A phenylalanine at the start of a target helix offered two kinds of handhold: a ring to lean against and a backbone open to hydrogen bonds. It belonged to a bacterial protein containing a plant O-methyltransferase dimerisation domain, the target of a 91-residue minibinder. All structures and binding outcomes here were predicted, and none was measured.

Target sequence: MPDPQTSVLDIIFGRWRSQILYTGVKLGIFDALADAPKAAPAIAEHLGLDPALCYRLLRALGSLDLLQEDSHRTFALTAAGDRLRQDHAQTLRGVTLLEEGPEHYALWKHLPAMIRDGKQNGFIREFGRMAFEHAAHNPGYAGAFTHQSPI

Starting binder: MEELIDELLRGLRRAAASEDPDEEAFKLLTDEEFRRKVYEVLRSIPFAFGPSITIVEQLEEAKESPKAARFAAEVLKEYLKAIKWRLEGRR

A model of the two together, with the target as the first chain:
């Protein structure tokens, strides 16, 4: 039986895992590695990222088994990470940007109130309008739907 | 359950591939039986509570116009695909 303390902490840390994943997708980490493994400094330079924080992010993505680090600080996609590049036939890039992006992520802070009053209106609570109308004024949100898996 | 999700996805894909996707999405997302089936999926699968945070509101918005329906249909399609993948990959 897993330790109860550890089990609860693992649930708490889910936020960290999901936002590390989102950040990797948003910054283009997986697409930058699509054709070959790359050293951390090359990734940071290519994507215009802070070198130190980029390396820490790459190690964190490695801890999620989305990347593999070799002995030369070179990172490659794992099979799971491969599902996050935009050109994969079964990509999860779009759903990651949708679910973990700033709009849908922000809805969760309203969940306790929704439970109390039974009104499932998170976009109205957060943004003052529903999702479609919000998208009309926020092209970044509207664009999150453009990379769908064919299956 | 997976058969129901496949049925819903087929309907959404058919609407998206039609000559008038906005109108077909509107017909589909305002159809009472389609809506009931979506709710059945969300109710029956505990982890689908998460997607329901967004889907329930968007299904209400879908009734406002064909363009709102088209937007809601695309979001719903992504969530149903994710739910199906989780069911198939859950071990």

That phenylalanine, target Phe132, met the binder's fourth and fifth helices. The fourth carried interface positions 49 to 61, and the fifth 67 to 85. Below, edited residues are always the binder's, and the partners they touch are the target's. Each design was compared with the best so far, the working design.

The first design was Ala68→Gly/Lys81→Arg. Ala68 had rested on Phe132, while Lys81 touched Ile151 and hydrogen-bonded to the Ser149 backbone. Predicted affinity was essentially unchanged, and the starting binder was retained. Both replacements made only glancing contacts, suggesting that the original ones contributed little.

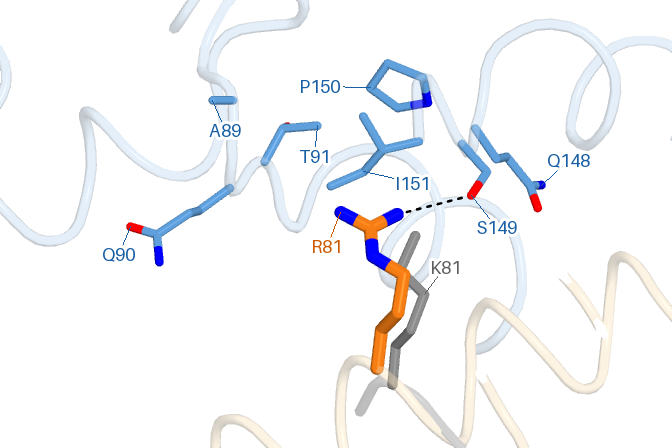
Lys81→Arg near target Gln90, Ser149 and Ile151, with the old side chain gray, the new one orange and target residues blue. Throughout, dashed lines are the polar contacts of just the one model drawn; the description keeps to bonds found in a majority of the models.

Phe49→Glu/Lys77→Ile replaced a ring lying against Leu111 and a lysine with no regular partner. The design ranked far lower. Neither new residue engaged the target. A carboxylate is a poor companion for leucine, so the lost hydrophobic contact was the likelier cause.

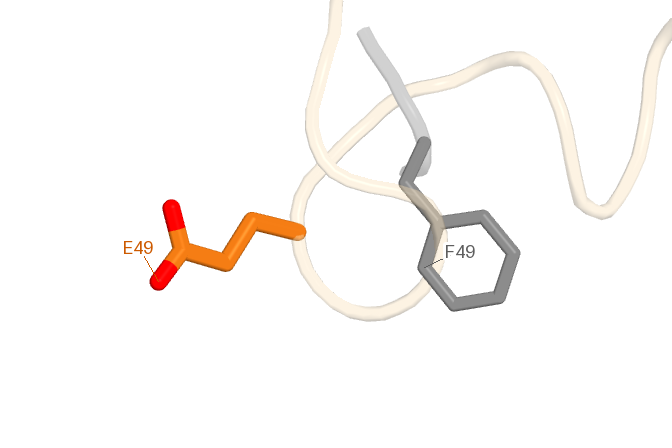
Phe49→Glu, with the old binder laid onto the new pose and no target residue near enough to draw.

In Glu61→Asp/Glu74→Gly/Val75→Ile/Lys81→Arg, the lysine changed alongside three other residues. Glu61 had touched Met130 and Phe132 and bonded to the backbone from Ala131 to Glu133; Glu74 had grazed Gln148; Val75 had met Leu98 and Phe145. Predicted affinity was higher, and this became the working design. Asp61 kept the bonds to Ala131 and Phe132, Gly74 was free, Ile75 kept both partners, and Arg81 bonded to Ala89 and Ser149. The shorter acid may have capped the target helix more neatly, though no edit could be credited alone.

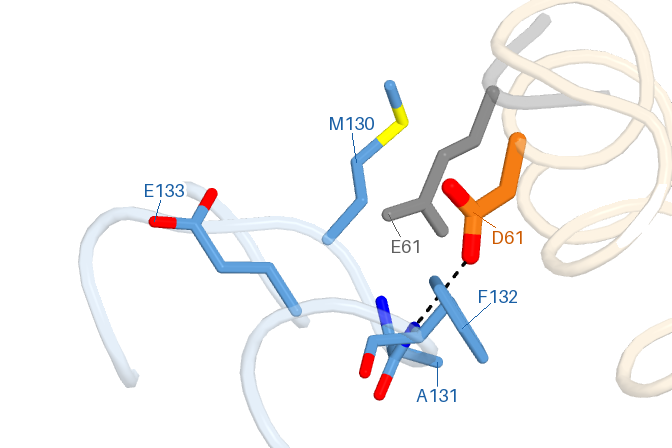
Glu61→Asp beside target Met130, Ala131, Phe132 and Glu133.

Asp61→His/Ala82→Leu altered that capping acid and an alanine touching Val95. By the model, binding was much less likely. Leu82 still met Val95, but His61 lay against Ile124 and Met130 without the backbone bonds, probably because imidazole cannot match a carboxylate at neighboring amides.

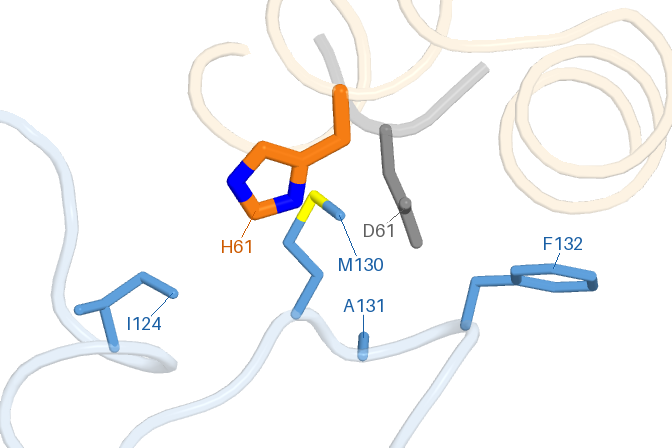
Asp61→His among target Ile124, Met130, Ala131 and Phe132.

Val56→Asn/Phe71→Tyr changed a valine beside Gln120 and a ring nestled among Ala131, Phe132, Ala135, Tyr141 and Phe145. The pair was computed to be unfavorable. Asn56 stayed on Gln120, while Tyr71 traded Ala131 and Tyr141 for Ala142. The added hydroxyl may have fitted this largely nonpolar pocket poorly.

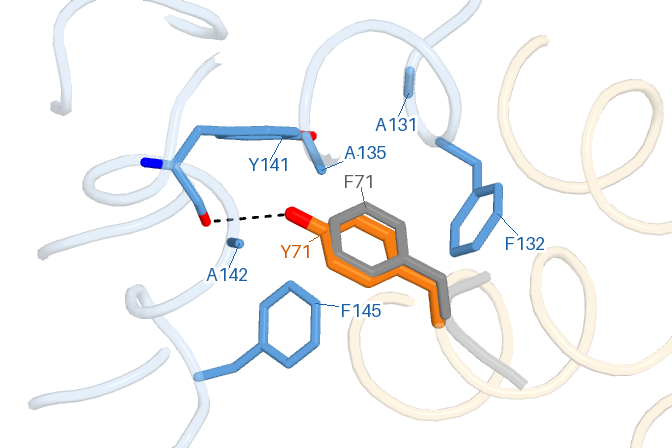
Phe71→Tyr amid target Phe132, Ala135, Tyr141 and Phe145.

Next came Tyr79→Met/Arg81→Glu. Tyr79 had touched Val95 and hydrogen-bonded to Glu99 and His104, as Arg81 had to Ala89 and Ser149. The design ranked lower. Met79 touched Glu99 without bonding, and Glu81 found no partner. Losing the tyrosine hydroxyl was a plausible cost, although the charge reversal may have contributed.

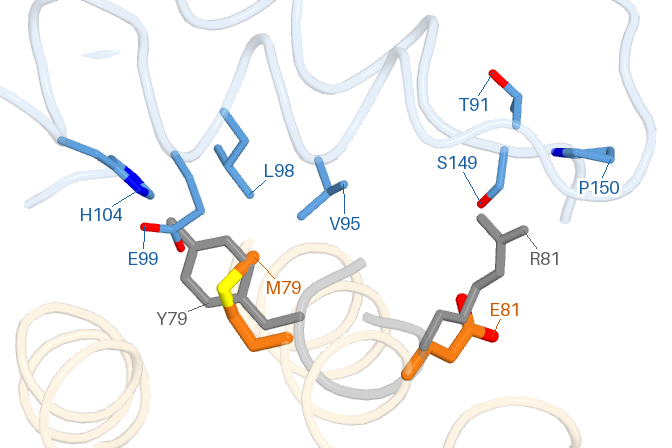
Tyr79→Met/Arg81→Glu with target Val95, Glu99, His104 and Ser149.

Phe49→Tyr/Ile53→Gly/Glu57→Lys/Asp61→Ala reworked the fourth helix. Phe49 had met Leu111, and Ile53 had met Trp108 and Met114. Glu57 had bonded to the backbone from Gly122 to Ile124, and Asp61 to that of Ala131 and Phe132. Predicted affinity was far lower. The binder shifted, Lys57 touched Asn121 and Met130 without backbone bonds, and the other new residues made little or no contact. Removing both acids and hydrophobic bulk together probably unseated the helix.

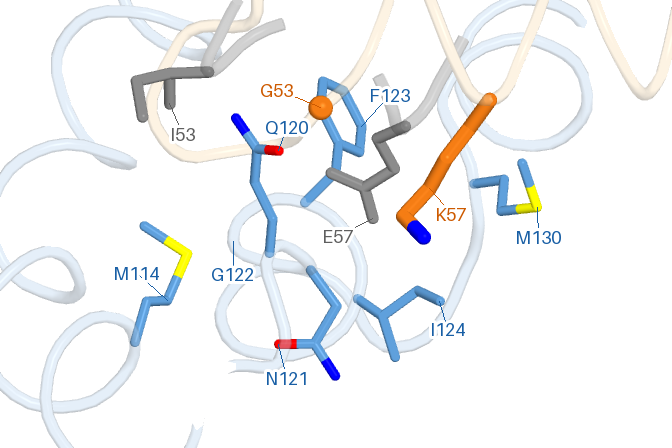
Glu57→Lys and Ile53→Gly near target Met114, Gln120 to Ile124, and Met130.

Asp61→Gln/Ile75→Thr/Lys77→Arg/Trp85→Leu replaced the capping acid, the isoleucine on Leu98 and Phe145, a lysine grazing Ser149, and a tryptophan on Gln90 and Leu92. The model judged this design less likely to bind. Gln61 touched Met130 and bonded to Glu133 instead of Ala131 and Phe132, while the others merely brushed the target. Poorer capping and thinner hydrophobic cover could both have mattered.

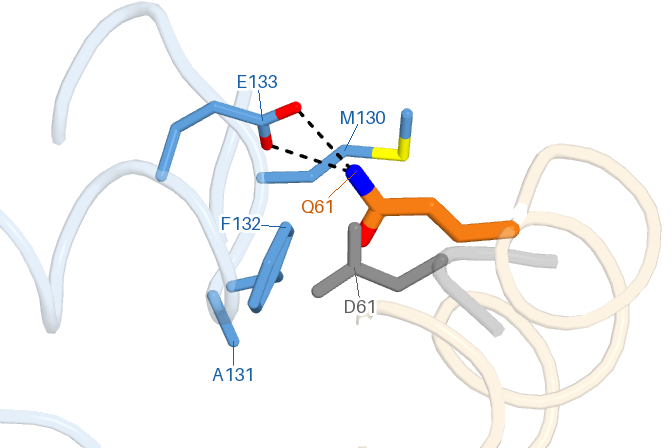
Asp61→Gln alongside target Met130 to Glu133.

Phe49→Tyr/Tyr79→Val changed the ring on Leu111 and the one bridging Glu99 and His104. It was computed to be strongly unfavorable. Tyr49 still reached Leu111, but Val79 scarcely reached Glu99. Valine lacks both the length and the hydroxyl for that bridge, which likely explained part of the loss.

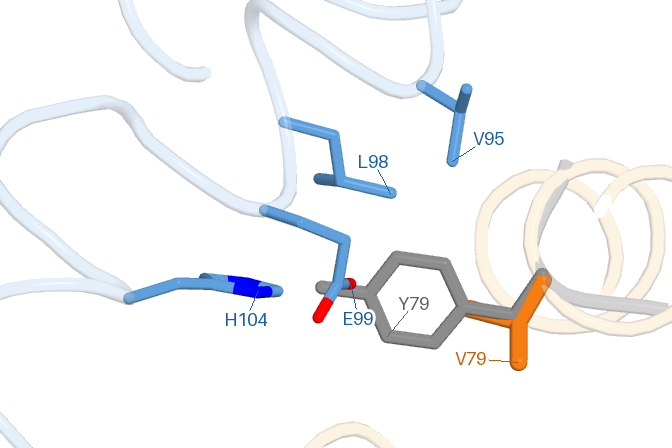
Tyr79→Val facing target Val95, Leu98, Glu99 and His104.

Pro51→Ala/Arg81→Gln exchanged a proline without a steady partner and the arginine bonded to Ala89 and Ser149. It ranked higher and became the working design. Neither new residue held on to the target, so the contacts did not explain the gain. Alanine may simply have suited the fourth helix better than proline.

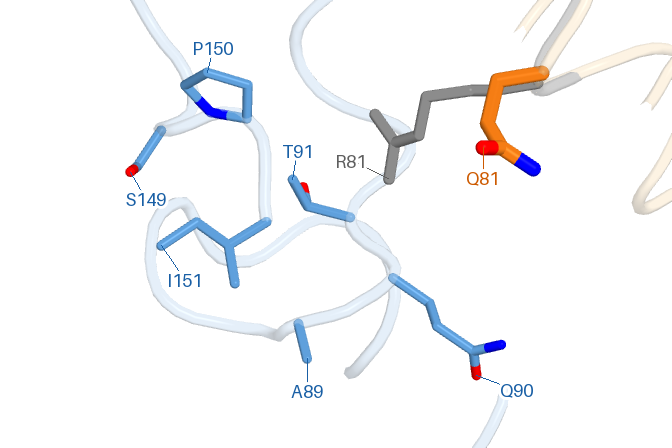
Arg81→Gln near target Ala89, Gln90 and Ser149.

In Glu60→Ala/Tyr79→Trp, the glutamate had only skimmed Met130, whereas the tyrosine lay on Leu98 and bridged Glu99 and His104. Predicted affinity was lower. Ala60 still skimmed Met130, and Trp79 bonded to Glu99 alone. An indole nitrogen can donate a hydrogen bond but, unlike a hydroxyl, cannot also accept one, perhaps explaining the broken bridge.

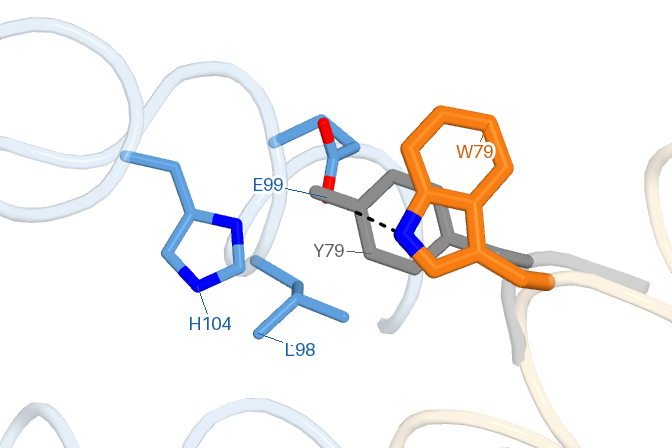
Tyr79→Trp beside target Leu98, Glu99 and His104.

Val56→Asn/Tyr79→Arg/Ala82→Met/Trp85→Asn changed the valine on Gln120, the bridging tyrosine, the alanine on Val95 and the tryptophan on Gln90 and Leu92. This combination ranked lower. Asn56 kept its partner and Arg79 formed a salt bridge with Glu99, but Met82 made only faint contact and Asn85 none that lasted. The new charge pair apparently could not repay the lost packing and His104 bond.

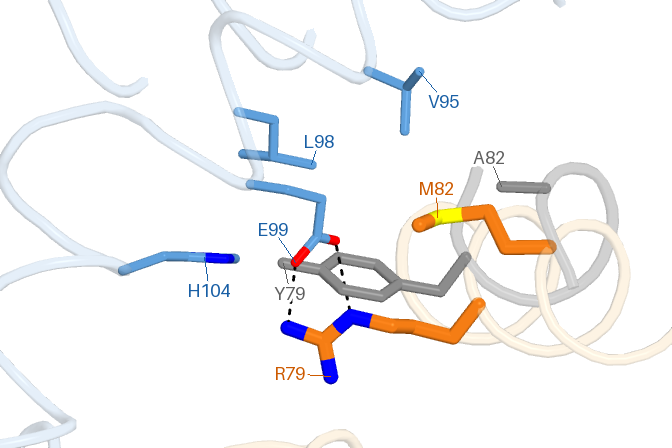
Tyr79→Arg and Ala82→Met with target Val95, Leu98, Glu99 and His104.

Phe49→Glu/Glu78→Phe replaced the ring on Leu111 and an acid that touched Gly94 and Leu98 and bonded to the Val95 backbone. Binding became far less likely, by the model. Glu49 again had no partner. Phe78 spread over Gly94, Leu98, Phe145 and Gln148, but that packing seemingly could not offset the lost Leu111 contact and backbone bond.

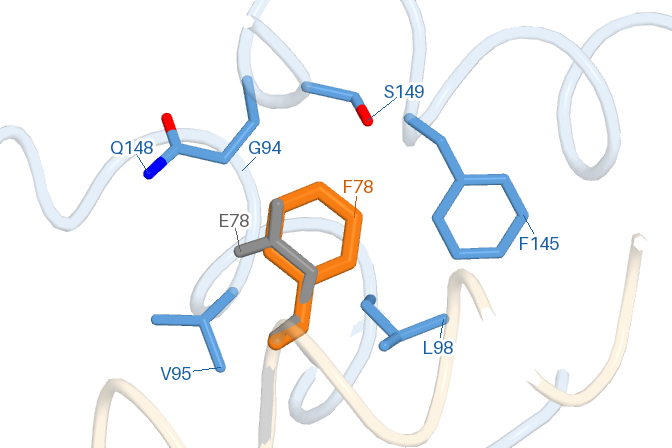
Glu78→Phe among target Gly94, Val95, Leu98, Phe145 and Gln148.

Gln58→Tyr/Glu78→Asp enlarged a residue grazing Phe123 and Ala131 and shortened the acid bonded to Val95. The result was computed to be unfavorable. Tyr58 gained hydrogen bonds to His104 and Tyr141, yet Asp78 hardly touched Val95, and binder Tyr79 lost its packing against Glu99. Aspartate was probably too short, and the new tyrosine may have disturbed the existing one.

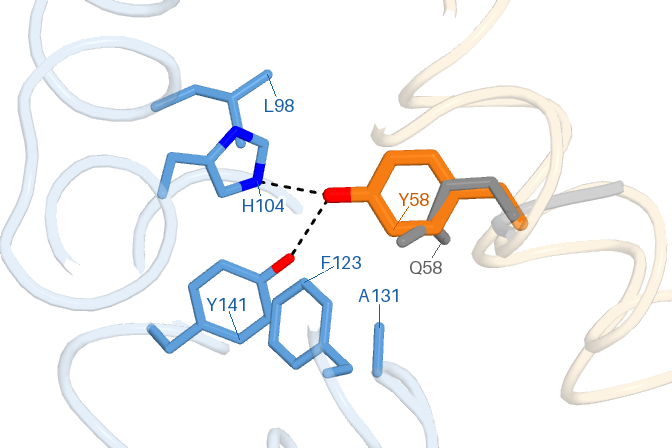
Gln58→Tyr near target His104, Phe123, Ala131 and Tyr141.

Phe49→Trp/Gln58→Tyr/Glu78→Leu/Ala82→Trp altered the same glutamine and acid, plus the ring on Leu111 and the alanine on Val95. Predicted affinity was much lower. In a shifted pose, Trp49 met Ile115, Tyr58 bonded to His104, Leu78 lay on Leu92 and Val95, and Trp82 had no stable partner. Binder Glu57 lost its bond to Ile124. The added bulk may have pushed the helices out of place.

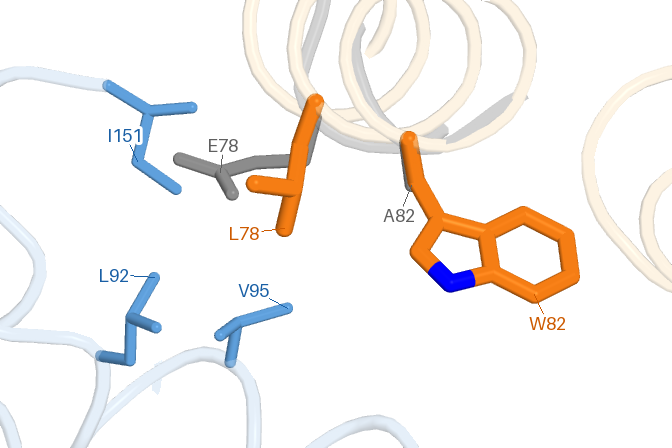
Glu78→Leu and Ala82→Trp near target Leu92, Val95 and Ile151, with the old binder laid onto the new pose.

The best design overall differed from the start by Pro51→Ala/Glu61→Asp/Glu74→Gly/Val75→Ile/Lys81→Gln. It ranked higher than the starting binder, and its interface was predicted with confidence.

Final binder: MEELIDELLRGLRRAAASEDPDEEAFKLLTDEEFRRKVYEVLRSIPFAFGASITIVEQLEDAKESPKAARFAAGILKEYLQAIKWRLEGRR

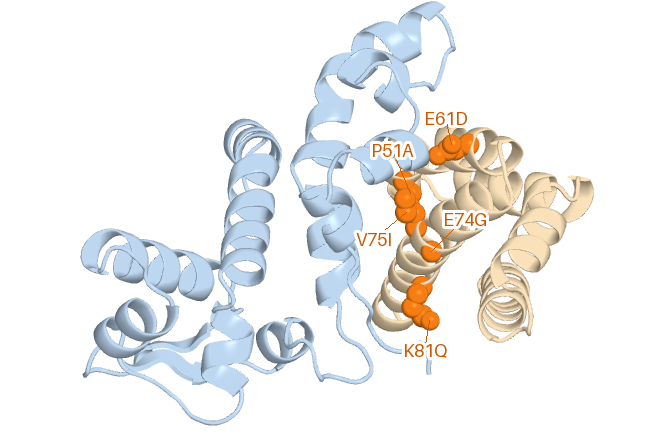
The final complex, with the target pale blue, the binder pale orange and side chains that differ from the start as orange spheres.

Because edits always came in groups, the preferences at single positions remained inferences. The predictions favored binder acids of the right length to reach the target backbone: Glu57 at Gly122 to Ile124, Asp61 at Ala131 and Phe132, and Glu78 at Val95. They also favored binder Tyr79, whose hydroxyl linked target Glu99 and His104.

Around these polar anchors, they favored nonpolar binder side chains: Phe49 on Leu111, Ile53 on Leu107 and Trp108, Phe71 in the pocket beside Phe132, Ile75 on Leu98, a small Ala82 on Val95, and Trp85 on Leu92. Binder positions 51, 74 and 81 needed no steady contact. The edits to avoid were those that removed the anchoring acids, shortened Glu78, replaced Phe49 or Tyr79, made the hydrophobic contacts polar, or added bulk at position 82.